Researcher: The target is a bacterial response regulatory domain-containing protein: MQIGVDSQRSIENKRVFVVESDEINSMGLQFMLADENETHVLSSVSAAIDKSQAWPPHLVLLGIGLIRSEGATLINLIKAAMNNVRILLVCDSADDSAVKAALAQGADGTLLTPLRIETVRRKVDSALGRAVPISIPVVRS

The starting antibody Fv, numbered sequentially along each chain, is: VH: QVQLQESGPGLVKPSQTLSLTCSFSGFPFNNSLIGIGWIRQPSGKGLEWLAHIYARGIKFYNPSLKSRLTISKDTSKNQVSLKITSVTAADTAVYFCAHFWLSLSSQDYWGQGTLVTVSS VL: DIQMTQSTSSLSASVGDRVTITCRASQSIYSYLNWYQQKPGKAVKLLIYYASSLLSGVPSRFSGSGSGTDYTLTISSLQQEDFATYFCQQYLVADITFGQGTKLEIK

Backbone model:
């Protein structure tokens, strides 16, 4: 009997930033994700970068409207500011040129609107690697 | 109102370290989306990006030159500095400091440039 | 490493001419392209961002177009002050690259 196997039924709590200018989408994402994640809604990418310096997220859900308004290199900046972060783009179409540009810069996928709780949770869990077994915490340098 | 001014040694001998300073004014360097960086232009040649530093200290370097470059900031002095180690004649250029904004509606600002000659 | 190519290094024109300067990217850059103007002894100036958006204060005779890998800067009626070197620059990725420039000279 492996002692560690019984504890693997727990999901490690992950930190998720919701950075989306559409208030309905951002509140919906917070509602859909708060049970299984530590979820923070941030009003801007600048605020997300600032918070990440002391409190790094595992996942950023990024509204595509912010890419259009704040610049295309934003994905590179977020990945540089937030070590090992995954980025999912909140958008209404995968065929949008801004979405394609963000994916080319290293965004990890999309969440298509209208948002559905089952789809959102599945994609977030996949982006967070939740099929990975619970491990003994390891201090990283 | 945004102003950037480069300063440098003018003449540097081969194998030495080139040090450049950008003094800036007219904007607070505290927005996480604002970067200040360095671009160079050899005489009669094109522009080559060297490095950027953002207000929170995030840095990007030209991959082909990264091993020789160090960018840093001193927020209390409104300065961004660049060092280039082991210079050769290929490093002779006009060096520009520039303010970069990620927003598509933003205006970039460049300094006037400073000539650095690498010669024995 | 996205390479930007301006196939024409210099171009002669007269005041009043319509001038087109081209720029090609080694891969699709989704209109994340700037155009700059450089005059000797002067600061480099941004003219156009996002391939076609004219910066405030830039004369309307300047325009940009293109998509994918192929982009153009057009000056509809050349003025004396427009003789300069023009650079394209991609900003799809943080590793910024420029075209080698096109010098616009008096014919």
């Amino acid at each position: 009997m492996q002692i560690g196997v019984d504890s693997q039924r727990s999901i490690e709590n992950k930190r998720v930033f919701v950075v989306e200018s559409d208030e309905i989408n951002s509140m919906g994402l917070q509602f859909m994700l708060a049970d299984e994640n530590e979820t923070h809604v941030l009003s801007s990418v600048s605020a997300a970068i600032d918070k990440s310096q002391a409190w790094p997220p595992h996942l950023v859900l990024l509204g595509i409207g912010l890419i259009r308004s704040e610049g295309a290199t934003l994905i590179n900046l977020i990945k540089a500011a937030m070590n090992n972060v995954r980025i999912l783009l909140v958008c209404d179409s995968a065929d949008d040129s801004a979405v394609k540009a963000a994916l080319a810069q290293g965004a990890d996928g999309t969440l298509l609107t209208p948002l559905r709780i089952e789809t959102v949770r599945r994609k977030v869990d996949s982006a967070l690697g939740r099929a990975v077994p619970i491990s003994i915490p390891v201090v990283r340098s | 109102q945004v102003q950037l001014q480069e300063s440098g040694p003018g003449l540097v001998k081969p194998s030495q370290t080139l040090s450049l300073t950008c003094s800036f004014s007219g904007f607070p360097f505290n927005n996480s989306l604002i970067g200040i960086g360095w671009i160079r232009q050899p005489s009669g040649k094109g522009l080559e990006w060297l490095a950027h530093i953002y207000a929170r200290g995030i840095k990007f370097y030209n991959p082909s030159l990264k091993s020789r470059l160090t960018i840093s900031k001193d927020t209390s002095k409104n300065q961004v500095s660049l060092k280039i180690t082991s210079v050769t004649a290929a490093d002779t250029a006009v060096y520009f400091c520039a303010h970069f904004w990620l927003s598509l509606s933003s205006q970039d600002y460049w300094g006037q440039g400073t000539l650095v000659t690498v010669s024995s | 490493d996205i390479q930007m190519t301006q196939s024409t290094s210099s171009l002669s024109a007269s005041v009043g001419d319509r001038v087109t300067i081209t720029c090609r990217a080694s891969q699709s850059i989704y209109s994340y392209l700037n155009w700059y103007q450089q005059k000797p002894g002067k600061a480099v100036k941004l003219l156009i961002y996002y391939a076609s958006s004219l910066l405030s204060g830039v004369p309307s005779r300047f325009s940009g177009s293109g998509s994918g890998t192929d982009y153009t800067l057009t000056i509809s009626s050349l003025q004396q002050e427009d003789f300069a070197t023009y650079f394209c620059q991609q900003y799809l990725v943080a590793d910024i690259t420029f075209g080698q420039g096109t010098k616009l000279e008096i014919k």

Modeller: All structures and binding changes here are computed, and none is confirmed by measurement.

Researcher: With H: and L: marking the binder's heavy and light chains, and target residues unprefixed, would L:V93S improve on the start?

Modeller: Yes, a predicted improvement, and it becomes the reference. In this CDR-L3 position, valine and serine alike only graze Thr73, Asn76 and Gln105. Serine may suit those polar neighbours better, and H:Leu104 gains contact with Ser69, but the local contacts offer no clear explanation.

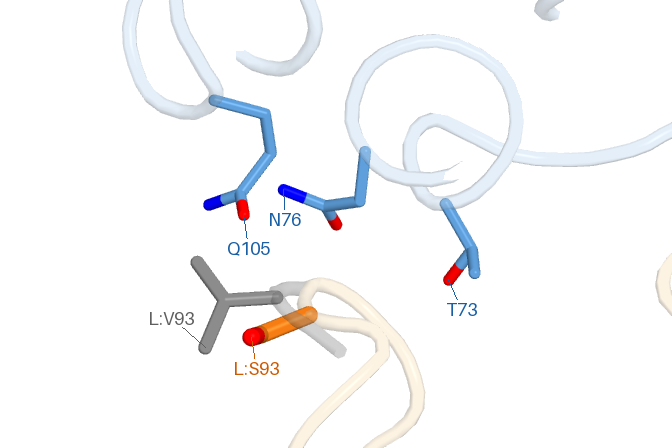
L:V93S near Thr73, Asn76 and Gln105, with the old side chain gray, the new one orange and target residues blue. Dashes in these pictures mark polar contacts in a single prediction; the text follows the consensus of the predictions, so the two can differ.

Researcher: In what direction, if any, would H:L33Y + H:R56K move binding?

Modeller: Predicted binding stays put, and so does the reference. In CDR-H1, tyrosine keeps leucine's contact with Glu70 and also reaches Val45 and Leu74. In CDR-H2, lysine preserves arginine's salt bridge to Asp50 but no longer rests against Ile49. Gains and losses may cancel.

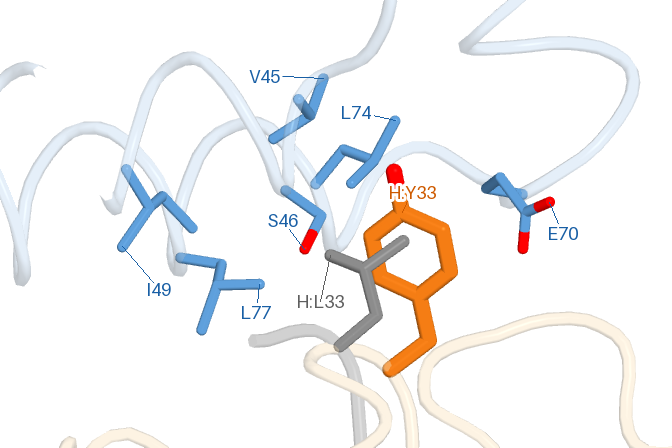
H:L33Y with target residues including Val45, Glu70 and Leu74.

Researcher: Is H:S32A beneficial, detrimental or neutral?

Modeller: Beneficial in the prediction, so it is carried forward. This CDR-H1 serine lies against Ser46 and Ile49 and hydrogen-bonds to Asp50. Alanine gives up that bond, keeps the packing and bonds to Ser46 through its backbone. A small nonpolar side chain plausibly fits better beside the hydrophobic Ile49.

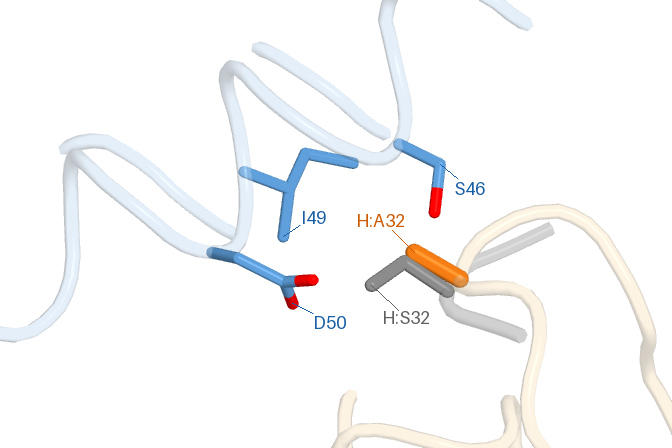
H:S32A beside target Ser46, Ile49 and Asp50.

Researcher: How does H:I34Q + L:Y91G bind compared with the reference?

Modeller: It is predicted to bind more tightly, and both edits join the reference. Neither isoleucine nor glutamine at H:34, in CDR-H1, touches the target steadily. L:91, in CDR-L3, keeps its backbone hydrogen bond to Thr73. The L:Leu92 backbone now bonds to Thr73 too, H:Leu104 replaces H:Leu33 against Glu70, and H:Ser103 loses a bond to Ser69. Removing the ring may let the loops settle differently, but neither edit can be credited alone.

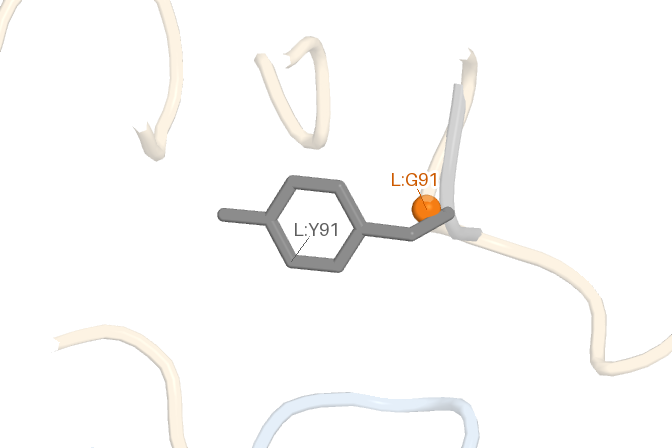
L:Y91G, with no target residue near enough to be drawn.

Researcher: Would swapping the reference for H:I58V + H:S103K improve our binder?

Modeller: No, it is modelled as a lateral change and is not kept. Valine, though shorter, covers the same Leu77, Ala80 and Ala81 patch as isoleucine does from CDR-H2. In CDR-H3, lysine only brushes Ser69 and Glu70, as serine does.

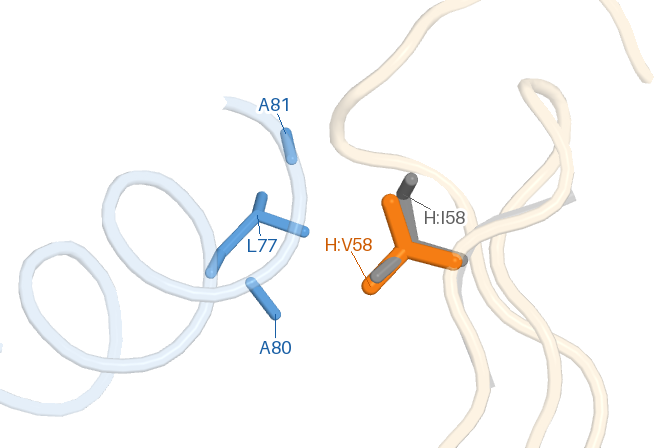
H:I58V against target Leu77, Ala80 and Ala81.

Researcher: Which way, if any, would H:S103K alone move binding?

Modeller: Neither way, by prediction, so the reference stands. A positive charge near Glu70 could in principle form a salt bridge, but lysine remains as peripheral as serine. This suggests the previous round hides no large opposing effects.

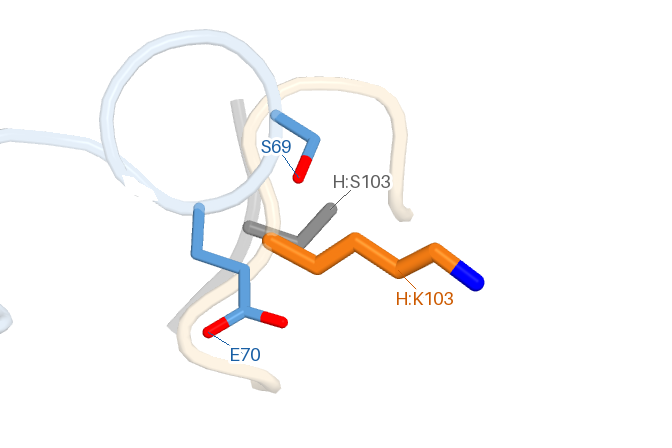
H:S103K near target Ser69 and Glu70.

Researcher: Choose a label for H:L104M: beneficial, detrimental or neutral.

Modeller: Neutral, as computed, and leucine stays. Both CDR-H3 residues make a backbone-to-backbone hydrogen bond with Ser69 and lie over Glu70 and Gly71. Flexible methionine adds packing against Ser69, but the shared backbone bond may matter more.

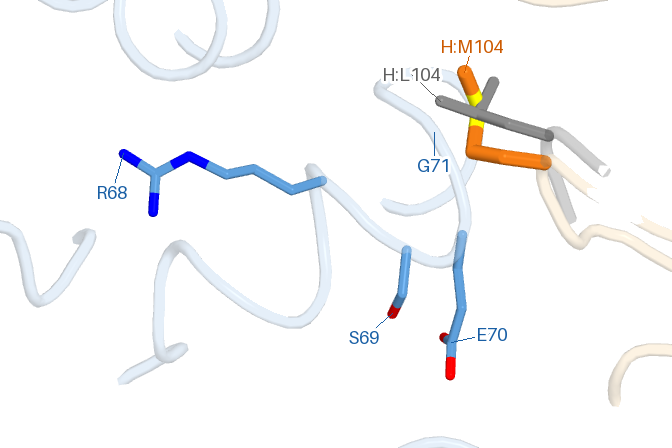
H:L104M beside target Arg68, Ser69, Glu70 and Gly71.

Researcher: Describe how H:G35S + H:S103K binds relative to the reference.

Modeller: It is expected to bind about equally, so neither edit is adopted. H:35, in CDR-H1, has no lasting target contact as glycine or serine, and the lysine again just skims Ser69 and Glu70.

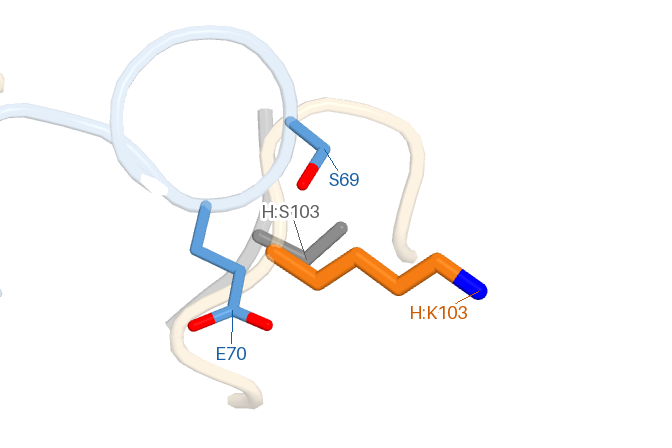
H:S103K alongside target Ser69 and Glu70.

Researcher: Would L:S93D be an improvement?

Modeller: No, the prediction is a sideways step, and serine remains. Aspartate turns a glancing contact with Gln105 into a hydrogen bond, while L:Tyr30 reaches Ala104. The cost of drawing a charged group partly out of water may offset the new bond.

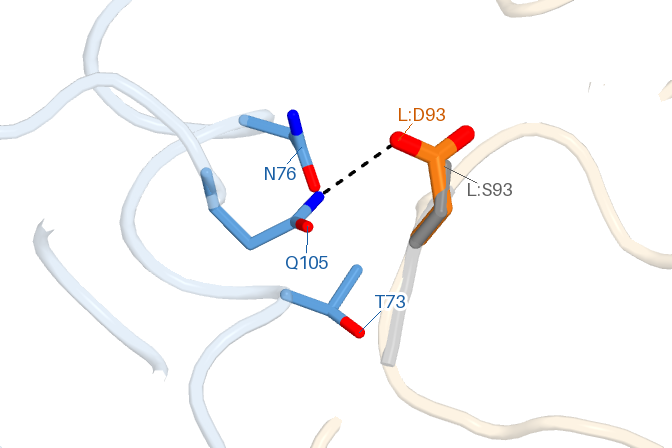
L:S93D near target Thr73, Asn76 and Gln105.

Researcher: In what direction, if any, would H:N31E + H:A32F shift binding?

Modeller: Downward in the prediction, so the reference holds. In CDR-H1, glutamate loses asparagine's faint touch on Ser46. Phenylalanine extends to Val45, Leu74 and Leu77 but forfeits alanine's backbone bond to Ser46, and H:Leu104 loses its backbone bond to Ser69. The ring may wedge the surfaces out of register, though the added charge could also contribute.

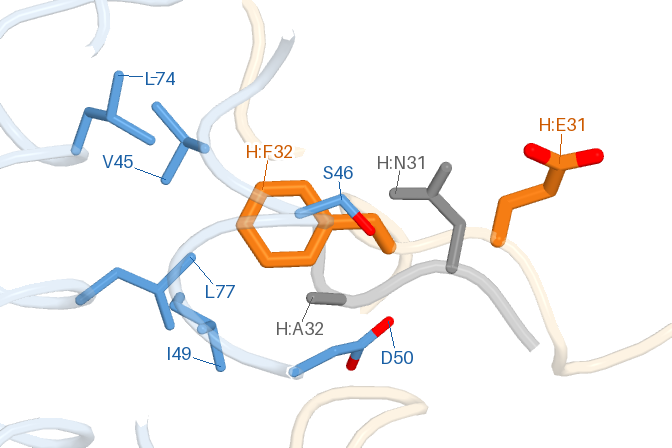
H:N31E + H:A32F with target residues including Val45, Ser46, Ile49, Leu74 and Leu77.

Researcher: Is H:I58V + L:A94S beneficial, detrimental or neutral?

Modeller: Predicted neutral, and not carried forward. Valine again preserves isoleucine's contacts. In CDR-L3, serine retains alanine's packing and backbone bond with Asn76 and adds a side-chain bond to it. However, L:Gly91 and L:Leu92 lose their bonds to Thr73, and H:Phe60 leaves Leu77, perhaps cancelling the gain.

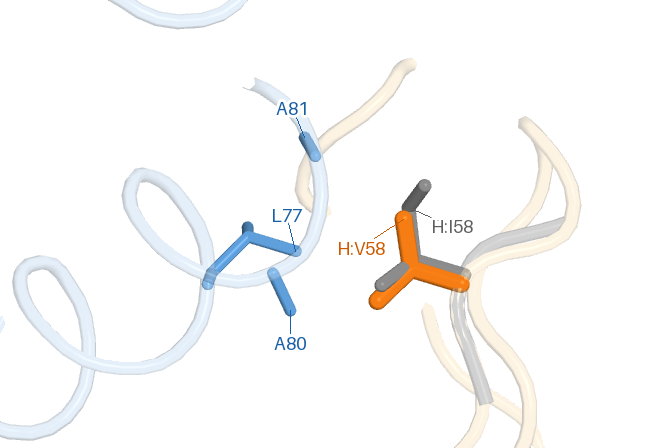
H:I58V beside target Leu77, Ala80 and Ala81.

Researcher: How does H:L104I bind compared with the reference?

Modeller: Much the same in the model, so leucine is retained. Isoleucine branches closer to the backbone and trades Glu70 for packing against Arg68 and Ser69, keeping Gly71 and the Ser69 backbone bond. As with methionine, the exact hydrophobic shape seems unimportant.

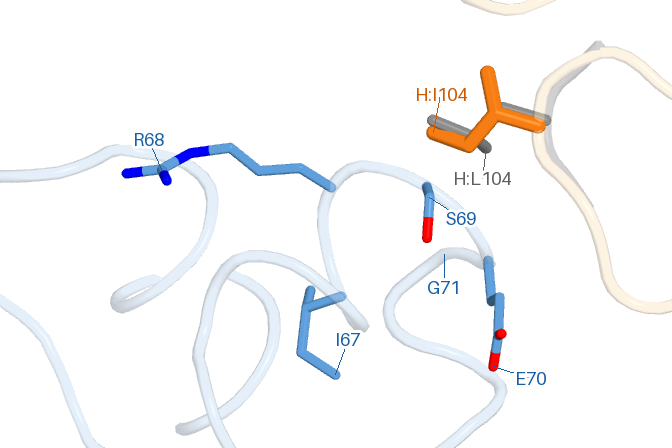
H:L104I along target Ile67 through Gly71.

Researcher: Would replacing the reference with H:Y54K help?

Modeller: No, a predicted setback, and tyrosine stays. Both residues touch Leu77 from CDR-H2, but with lysine, H:Leu102 loses Leu77, and the backbones of L:Gly91 and L:Leu92 release Thr73. A broad aromatic ring probably covers this hydrophobic spot better than a flexible, charged chain.

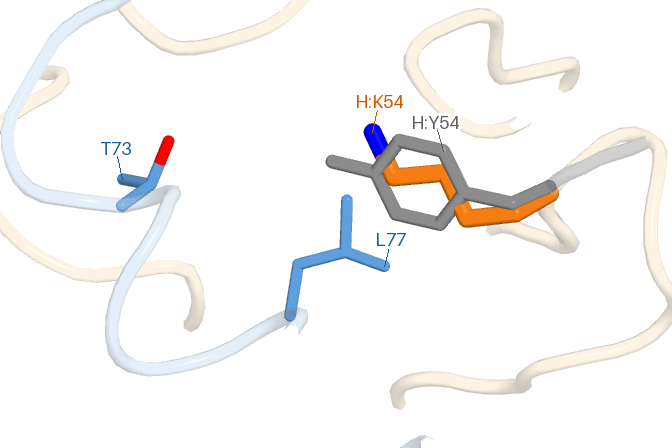
H:Y54K near target Thr73 and Leu77.

Researcher: Where, if anywhere, would H:I58V + L:L92Y move binding?

Modeller: Computed binding stays level, leaving the reference unchanged. Valine holds the same patch as before. In CDR-L3, tyrosine keeps leucine's contacts with Thr73, Ala101 and Gln105, reaches Ala72, and adds hydrogen bonds to Gln105 and the Ala101 backbone. Meanwhile L:Ala94 loses its backbone bond to Asn76 and H:Phe60 loses Leu77, so this looks like an even trade.

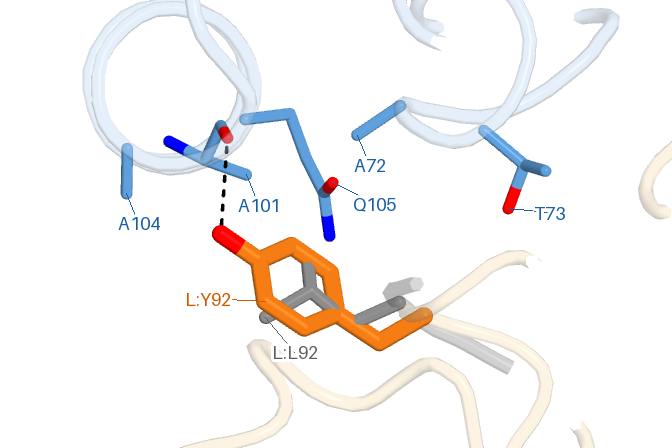
L:L92Y among target Ala72, Thr73, Ala101, Ala104 and Gln105.

Researcher: Which label fits H:A32T + H:L33T: beneficial, detrimental or neutral?

Modeller: Detrimental, as predicted, so both are set aside. H:Thr32 still meets Ser46 and Ile49, but bonds to Ser46 through its side chain instead of its backbone. H:Thr33 skirts Glu70 and loses leucine's light contacts with Val45, Leu74 and Leu77. The light chain's backbone bonds to Thr73 also disappear. Branched polar residues may fit this largely hydrophobic surface poorly, although the two effects cannot be separated.

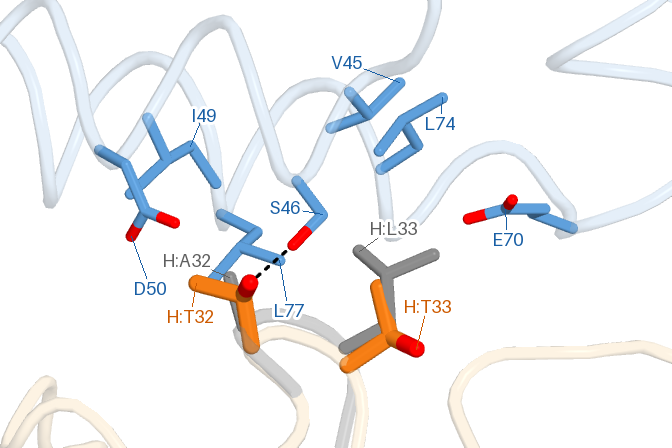
H:A32T + H:L33T with target residues including Ser46, Ile49, Glu70 and Leu74.

Researcher: Which design comes out best overall?

Modeller: The one carrying L:V93S + H:S32A + H:I34Q + L:Y91G. It is predicted to bind far better than the start, with a confidently modelled interface. Its sequence is: VH: QVQLQESGPGLVKPSQTLSLTCSFSGFPFNNALQGIGWIRQPSGKGLEWLAHIYARGIKFYNPSLKSRLTISKDTSKNQVSLKITSVTAADTAVYFCAHFWLSLSSQDYWGQGTLVTVSS VL: DIQMTQSTSSLSASVGDRVTITCRASQSIYSYLNWYQQKPGKAVKLLIYYASSLLSGVPSRFSGSGSGTDYTLTISSLQQEDFATYFCQQGLSADITFGQGTKLEIK

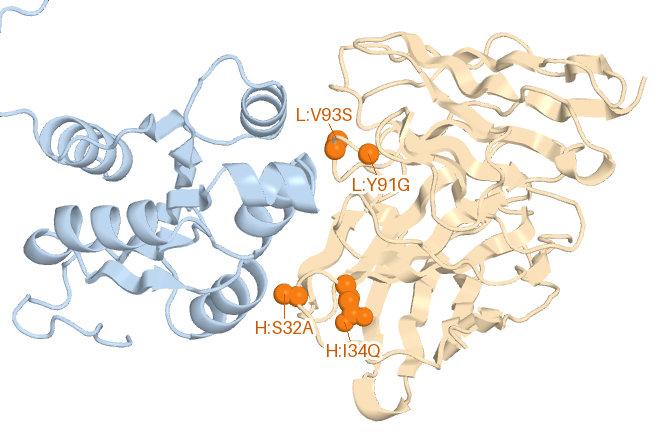
The whole final complex, with the target pale blue, the binder pale orange and side chains that differ from the start as orange spheres.

Researcher: What does this target want from a binder?

Modeller: The predictions favor hydrophobic cover for the helix around Leu77, supplied by aromatic H:Tyr54 and H:Phe60 and aliphatic H:Ile58 and H:Leu102, with valine tolerated at H:58. Beside that patch, they favor a small alanine at H:32 against Ser46 and Ile49, while a positive residue at H:56 pairs with Asp50. On the other flank, L:Tyr30, L:Tyr32 and L:Leu92 cover Ala101.

Backbone hydrogen bonds complete the modelled interface: H:Ala32 to Ser46, H:Leu104 to Ser69, L:Gly91 and L:Leu92 to Thr73, and L:Ala94 to Asn76. Serine or aspartate is preferred to valine at L:93, and H:Gln34 with L:Gly91 is favored as a pair. Leucine, methionine and isoleucine serve about equally at H:104.

The predictions argue against lysine at H:54, and against the paired CDR-H1 edits that put a bulky or branched residue at H:32. Extra contacts alone do not promise tighter predicted binding, especially when existing backbone bonds are lost along the way.